# Substitutions in a nanobody against PilZ

The target is the Pseudomonas pilus assembly protein PilZ: MSATSVNSPAQLDYGLDTPTGRITRSAECRIGLEQVENDPFCFAIRVPAPLPEDLEQARTLVLRVEGRRLQGTVRHSERLEDDSLRLVVEPD

The starting nanobody, numbered sequentially along its chain, is: QWQLVESGGGLVQAGGSLRLSCTASGFTYPINVMGWYRQTAGNEREWVAFILAGVLIFYADSVKGRFTISRDNAKNTVYLQMNSLKPEDTAVYYCAARTRYDRGGEIIRERYWGQGTPVTVSS

Predicted starting complex, target first:
Amino acid sequence: MSATSVNSPAQLDYGLDTPTGRITRSAECRIGLEQVENDPFCFAIRVPAPLPEDLEQARTLVLRVEGRRLQGTVRHSERLEDDSLRLVVEPD
Amino acid sequence: QWQLVESGGGLVQAGGSLRLSCTASGFTYPINVMGWYRQTAGNEREWVAFILAGVLIFYADSVKGRFTISRDNAKNTVYLQMNSLKPEDTAVYYCAARTRYDRGGEIIRERYWGQGTPVTVSS
Repeated sequence: MSATSVNSPAQLDYGLDTPTGRITRSAECRIGLEQVENDPFCFAIRVPAPLPEDLEQARTLVLRVEGRRLQGTVRHSERLEDDSLRLVVEPD
Repeated sequence: QWQLVESGGGLVQAGGSLRLSCTASGFTYPINVMGWYRQTAGNEREWVAFILAGVLIFYADSVKGRFTISRDNAKNTVYLQMNSLKPEDTAVYYCAARTRYDRGGEIIRERYWGQGTPVTVSS
């Protein structure tokens, strides 16, 4: 899979911590794939609003997009001015 | 002892092509990220092209459309095909690799760099 993309159908499985343990959620949405300008070992996804439930709390991510599977650790997330969410992910 | 061995650099006329390769050996843990940096005299290294998780490819804007990165996982080798070379592509090109392994639920990641292979593009 090459390069940045703007609007691709994807399946997200994401893990987050709760007081009683770790849980996993799944969602289908459209995403953009982006480079991380200062860290080529990471990639970013941009998820437009409305956001899947609890995605902002994700600590881990499995992304299925364009026939490929990417798994990694969420290093940073940021809600943008248009209410989309940008997740910076370091692959496993 | 681990090694990253680069080859394929040299002198080429503007408009020409070169193919760099980098073979990884002696690593204890799997390499799941490989790519290329370059550095000109007096400047910071800049990344050029990377393959993440064997599937996700990024290029720096300055090389997009001219350079192609590929990887042979069986050989732990990454290639950089450089076409339509320009004098501003003159640099020392460095191979980069990153390992990962799982230790008790924590993913440990270590990054490695080669010694570099010089590329000179003459006008």

All structures and binding effects described here come from computation rather than measurement.

## CDR2 and the target's N-terminus

Applied to the starting design, L56Y with I57R is predicted to disfavor binding strongly. Binder L56 lies against target M1, L33, F43 and L70, while I57 only grazes target A3. The variant has no reliable placement, so its contacts are unknown. Tyrosine may be too bulky for the leucine's hydrophobic site, but the substitutions cannot be separated. Both are dropped.

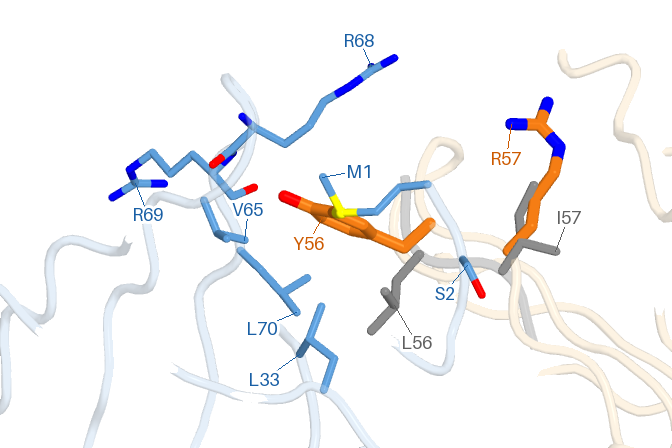
L56Y and I57R near target M1, L33, R68 and L70, with old side chains gray, new ones orange and target residues blue. These views use one predicted model apiece and draw its polar contacts as dashes; only those that persist from model to model count as bonds in the text.

Our model suggests that I57Y enhances recognition of the target, and this becomes the working design. The tyrosine brushes target M1 as well as A3. Elsewhere, binder L52 gains packing against target P40, and binder F58 loses it against target E34. These small shifts do not clearly explain the gain.

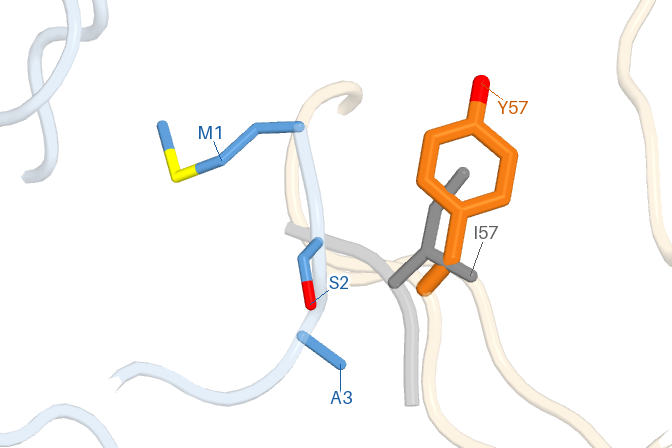
I57Y beside target M1, S2 and A3.

In this model, V55T appears to leave the binder no better or worse at binding. Valine rests against target L70, and threonine against both L70 and R68. Their similar branched shapes probably make them interchangeable here. V55 stays.

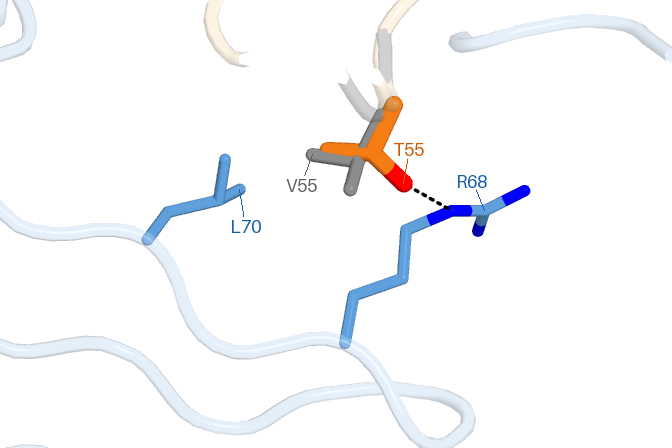
V55T with target R68 and L70.

## CDR3 at the target's C-terminus, and the CDR2 rim

The I107P mutant is predicted to be affinity-neutral and is set aside. A glancing contact with target D92 becomes one with T73. Binder N32 now packs against target D92 and binder R100 forms a salt bridge with it, while binder L52 loses target P40, with no apparent net benefit.

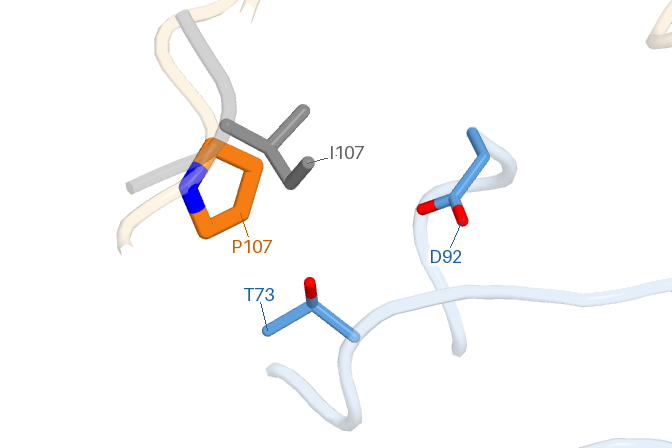
I107P with target T73 and D92.

For Y57I together with I107P, the computed effect is unfavorable, and neither is kept. Proline behaves as before, while isoleucine grazes only target A3, and the backbone hydrogen bond from binder Y59 to target Q35 disappears. Since proline alone is neutral, the comparison points to Y57I as the cost in this background.

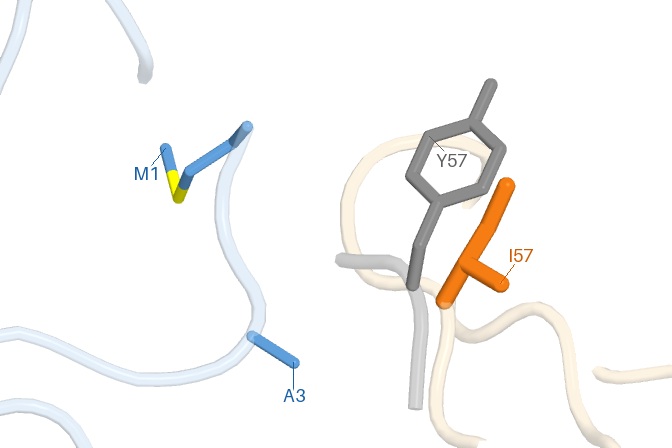
Y57I beside target M1 and A3.

Applied to the working design, R109N is predicted to disfavor binding. Arginine forms salt bridges with target E90 and D92 and hydrogen bonds to T73 and the backbone of E90 and P91, although it sits near the positive target R75. Asparagine contacts only target E90. It is probably too short to span this surface, and R109 stays.

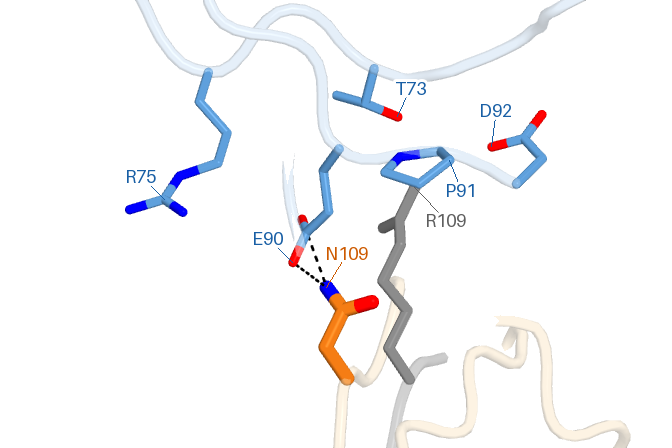
R109N among target T73, R75, E90, P91 and D92.

Our model suggests that R100V with R109Y enhances recognition, and both enter the working design. Valine lies against target D92, as arginine did. Y109 gives up the salt bridges but hydrogen bonds to target T73, D92 and the E90 backbone, and packs against T73, R75 and E90. Binder N32 also engages target P91 and D92 more closely. A neutral ring with a hydroxyl plausibly suits this patch of mixed charge, though this design alone cannot apportion credit.

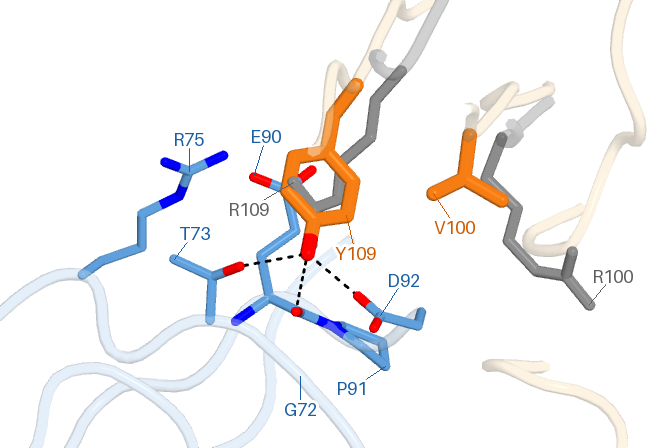
R109Y and R100V with target T73, R75, E90 and D92.

In this model, R98Y appears to leave the binder much worse at binding, and it is discarded. R98 lies against target F41 and E90, pairs with the E90 carboxylate and hydrogen bonds to the P91 backbone. The variant yields no dependable complex, perhaps because tyrosine cannot supply that combination of flexible reach and positive charge.

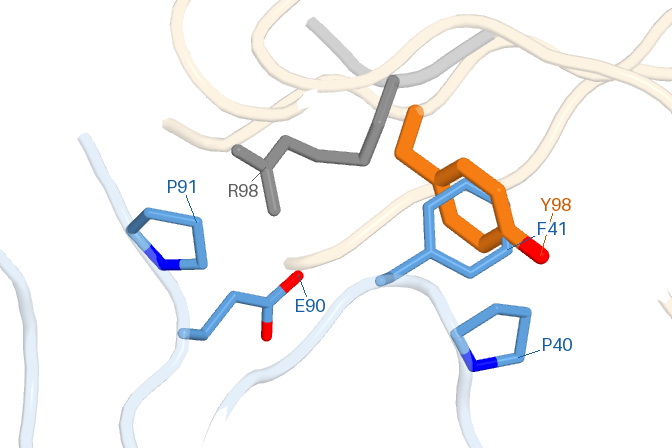
R98Y, laid onto the earlier design's pose, with target P40, F41, E90 and P91.

The reversion Y57I is now classed as affinity-neutral in the model, so Y57 stays. Here tyrosine has no persistent target contact, and isoleucine merely skims target M1, S2 and A3, while binder F58 loses target L33. The earlier advantage of tyrosine seems to depend on the rest of the binder.

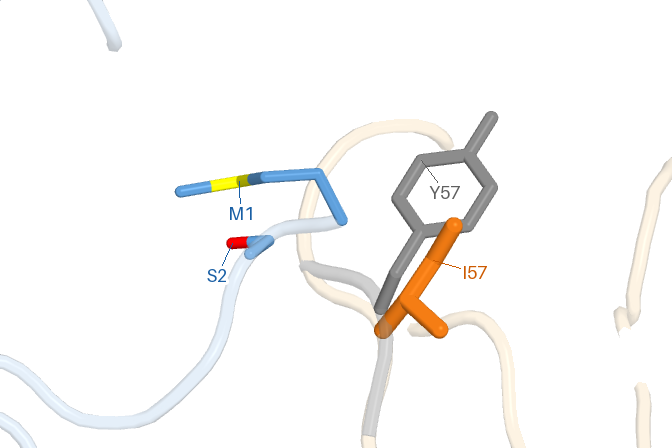
Y57I beside target M1 and S2.

For R98Q, the predicted effect is strongly unfavorable. Glutamine can donate hydrogen bonds, but it is shorter than arginine and cannot form the salt bridge to target E90, and no trustworthy binding mode emerges. Together with tyrosine, it suggests that this position needs a long, positive side chain. R98 is retained.

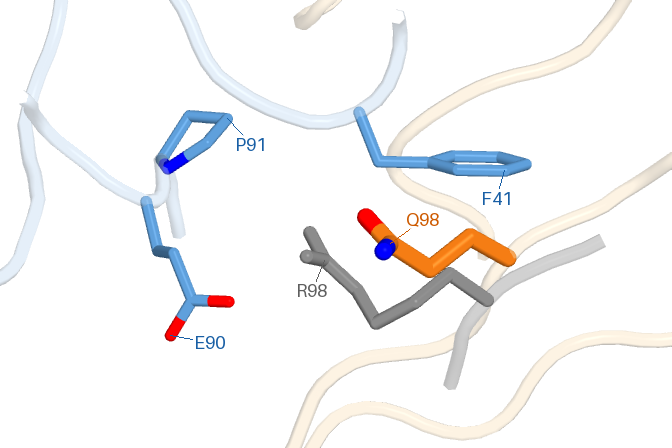
R98Q with target F41, E90 and P91.

Applied to the working design, F58H with Y109K is expected to disfavor binding, and both are dropped. Histidine keeps the phenylalanine's contacts with target Q35 and F43 but loses A3 and L33. Lysine makes salt bridges with target E90 and D92, yet loses T73 and brings positive charge near target R75. Either substitution could be responsible.

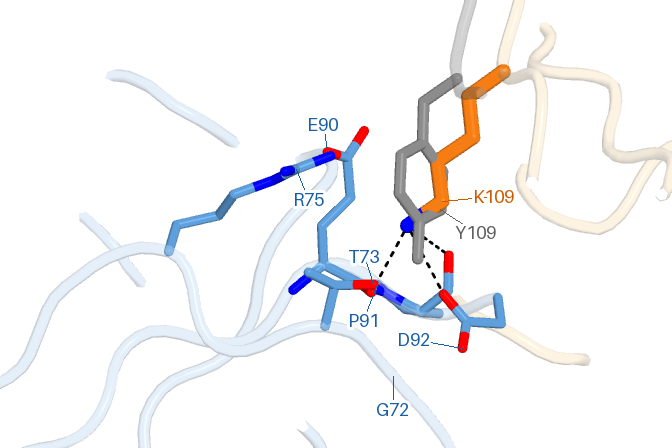
Y109K among target T73, R75, E90 and D92.

Our model suggests that Y109R alone hinders recognition, so Y109 stays. Arginine keeps a hydrogen bond to target T73 and forms a salt bridge with D92, but the packing against target T73 and R75 goes, and like charges meet again. With binder V100 unchanged, this isolates the tyrosine's advantage. Covering the strand without repelling target R75 seems worth more than an ion pair.

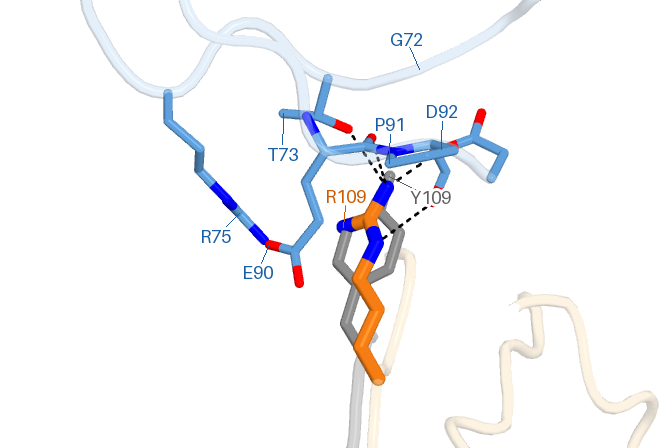
Y109R among target T73, R75, E90 and D92.

## The hydrophobic patch and its CDR3 flank

In this model, L56W with I107F appears to leave the binder far worse at binding, and neither is kept. L56 nestles against target L33, F43 and L70, whereas I107 hardly reaches target T73 and D92. The variant cannot be placed with confidence. Both designs with an aromatic residue at 56 fare badly, suggesting limited room, though neither tests that position alone.

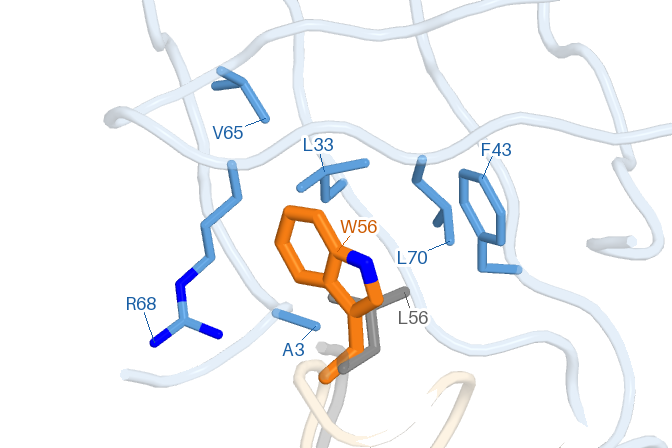
L56W with target L33, F43, V65 and L70.

The double mutant F50M and R98N is predicted to reduce affinity sharply and is rejected. It removes both the ring lying on target P40 and F41 and the charge paired with target E90, and no credible complex remains to inspect. This agrees with the other replacements of binder R98, although methionine may contribute.

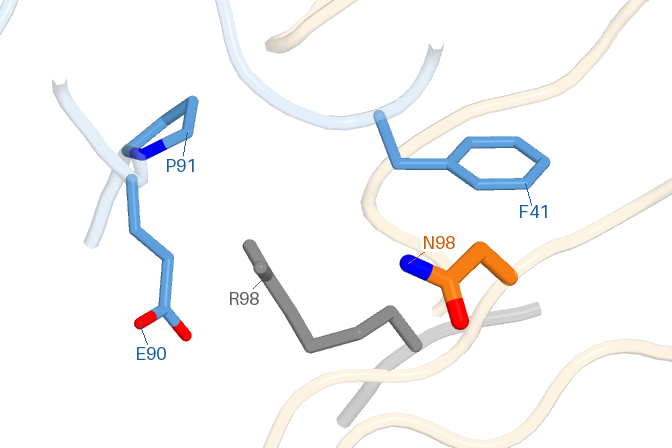
R98N with target F41, E90 and P91.

For F50N with Y109N, the computed effect is highly unfavorable, and the working design stands. Small amides replace the rings that cover target P40 and F41 on one side and T73, R75 and E90 on the other. Lost packing is a reasonable guess, but the variant's position is too uncertain to show it.

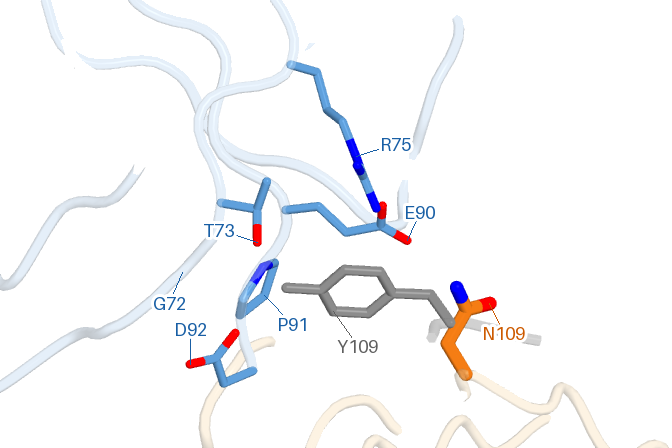
Y109N among target T73, R75, E90 and D92.

Applied to the working design, L52M strongly disfavors modelled binding. Leucine sits among target F41, C42, F43 and P91, and methionine exchanges F43 for P40. Binder L56 and F58 also both lose target L33. Hydrophobicity alone seems insufficient, and the branched leucine may help seat the neighboring CDR2 residues. L52 stays.

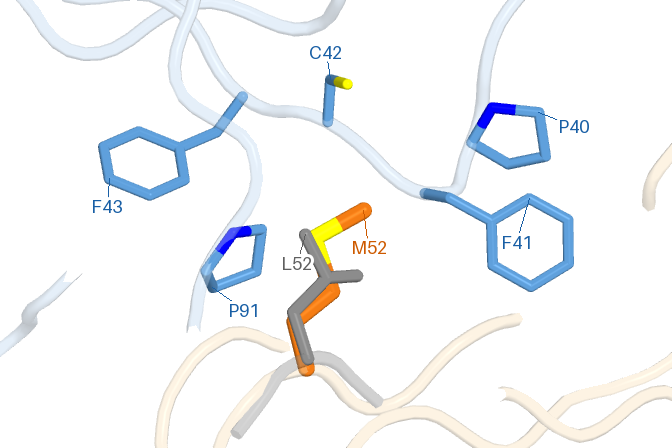
L52M with target P40, F41, C42, F43 and P91.

## CDR1 and the neighboring loops

Our model suggests that N32S with I107P enhances recognition, and both are carried forward. Asparagine packs against target D92 and hydrogen bonds to the backbone of P91 and D92, whereas serine keeps only the bond to D92. Proline, like isoleucine, just skims target T73 and D92, and binder R98 loses its packing against target E90. The contacts do not explain the gain. Proline alone was neutral in a different background, so neither substitution can take sole credit.

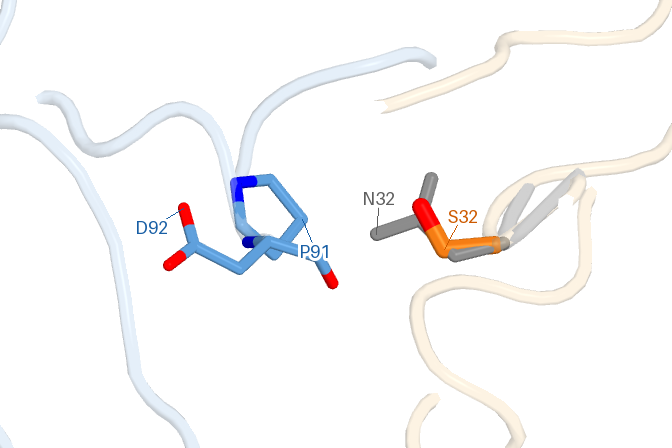
N32S beside target P91 and D92.

In this model, F50M with A53S appears to leave the binder much worse at binding, and both are dropped. Methionine still lies on target P40 and F41, and serine adds target Q71 to the alanine's faint contacts with L70, P91 and D92. However, binder W47 loses target Q35 and its hydrogen bond to the E37 backbone, and binder R98 loses its bond to target P91. The phenylalanine may brace these neighbors, though an effect of serine cannot be excluded.

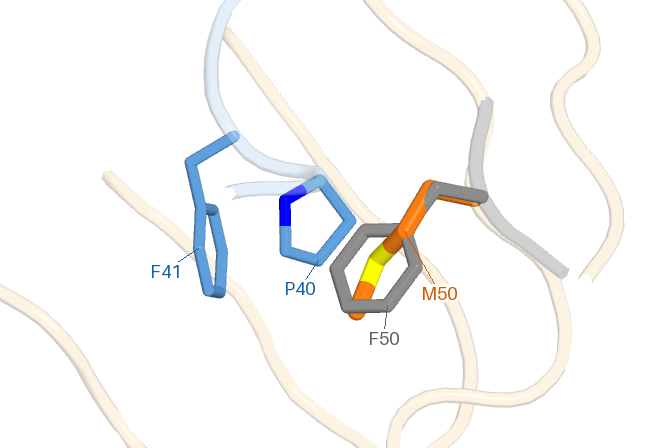
F50M with target P40 and F41.

The mutant carrying S32D and Y57A is predicted to be strongly affinity-reducing and is not kept. Serine's hydrogen bond to the target D92 backbone disappears, as does tyrosine's light touch on target M1, S2 and A3. Neither new residue holds a lasting contact, and the binder sits differently. Repulsion between the new aspartate and target D92 is plausible, but the substitutions are not separated.

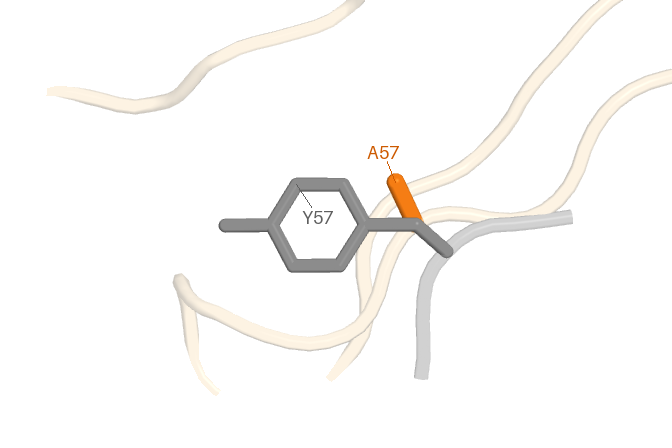
Y57A, with the old binder laid onto the new pose and no target residue near enough to draw.

## The whole interface

The best design overall carries N32S, I57Y, R100V, I107P and R109Y. Its interface is modelled with confidence, and it is predicted to bind far better than the starting nanobody.

Its sequence is: QWQLVESGGGLVQAGGSLRLSCTASGFTYPISVMGWYRQTAGNEREWVAFILAGVLYFYADSVKGRFTISRDNAKNTVYLQMNSLKPEDTAVYYCAARTVYDRGGEPIYERYWGQGTPVTVSS

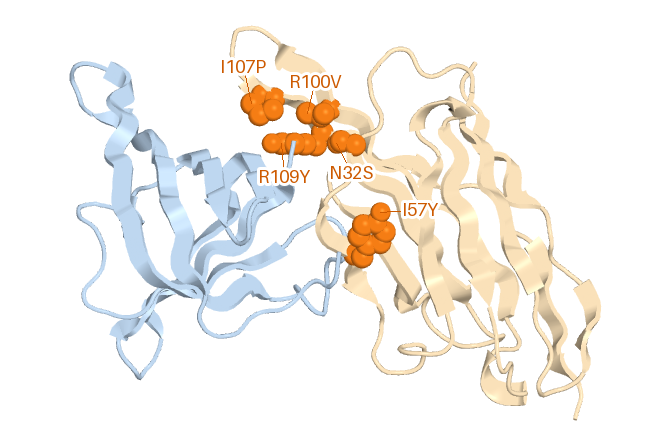
The final complex, with the target pale blue, the binder pale orange and side chains that differ from the start as orange spheres.

The predictions favor a closely fitted hydrophobic CDR2, with binder F50 on target P40 and F41, binder L52 across target F41 to F43, and binder L56 and F58 over target L33 and F43. Framework W47 extends this surface to target Q35. Methionine at 52 is disfavored, as are designs with larger aromatics at 56 or without phenylalanine at 50 or 58, although those come only from paired substitutions.

At the target's acidic C-terminus, the predictions favor arginine at binder 98, which joins binder R111 in packing against target F41 and pairing with E90. Every design with a neutral residue at 98 fares far worse. At binder 109 they favor tyrosine, which reaches target T73 and D92 while lying against R75, over a short amide or a positive charge. Serine at binder 32 and valine at 100 are compatible with target D92, while an acid at 32 is suspect. Binder positions 55, 57 and 107 appear more tolerant, and a gain at 57 may not carry over to another background.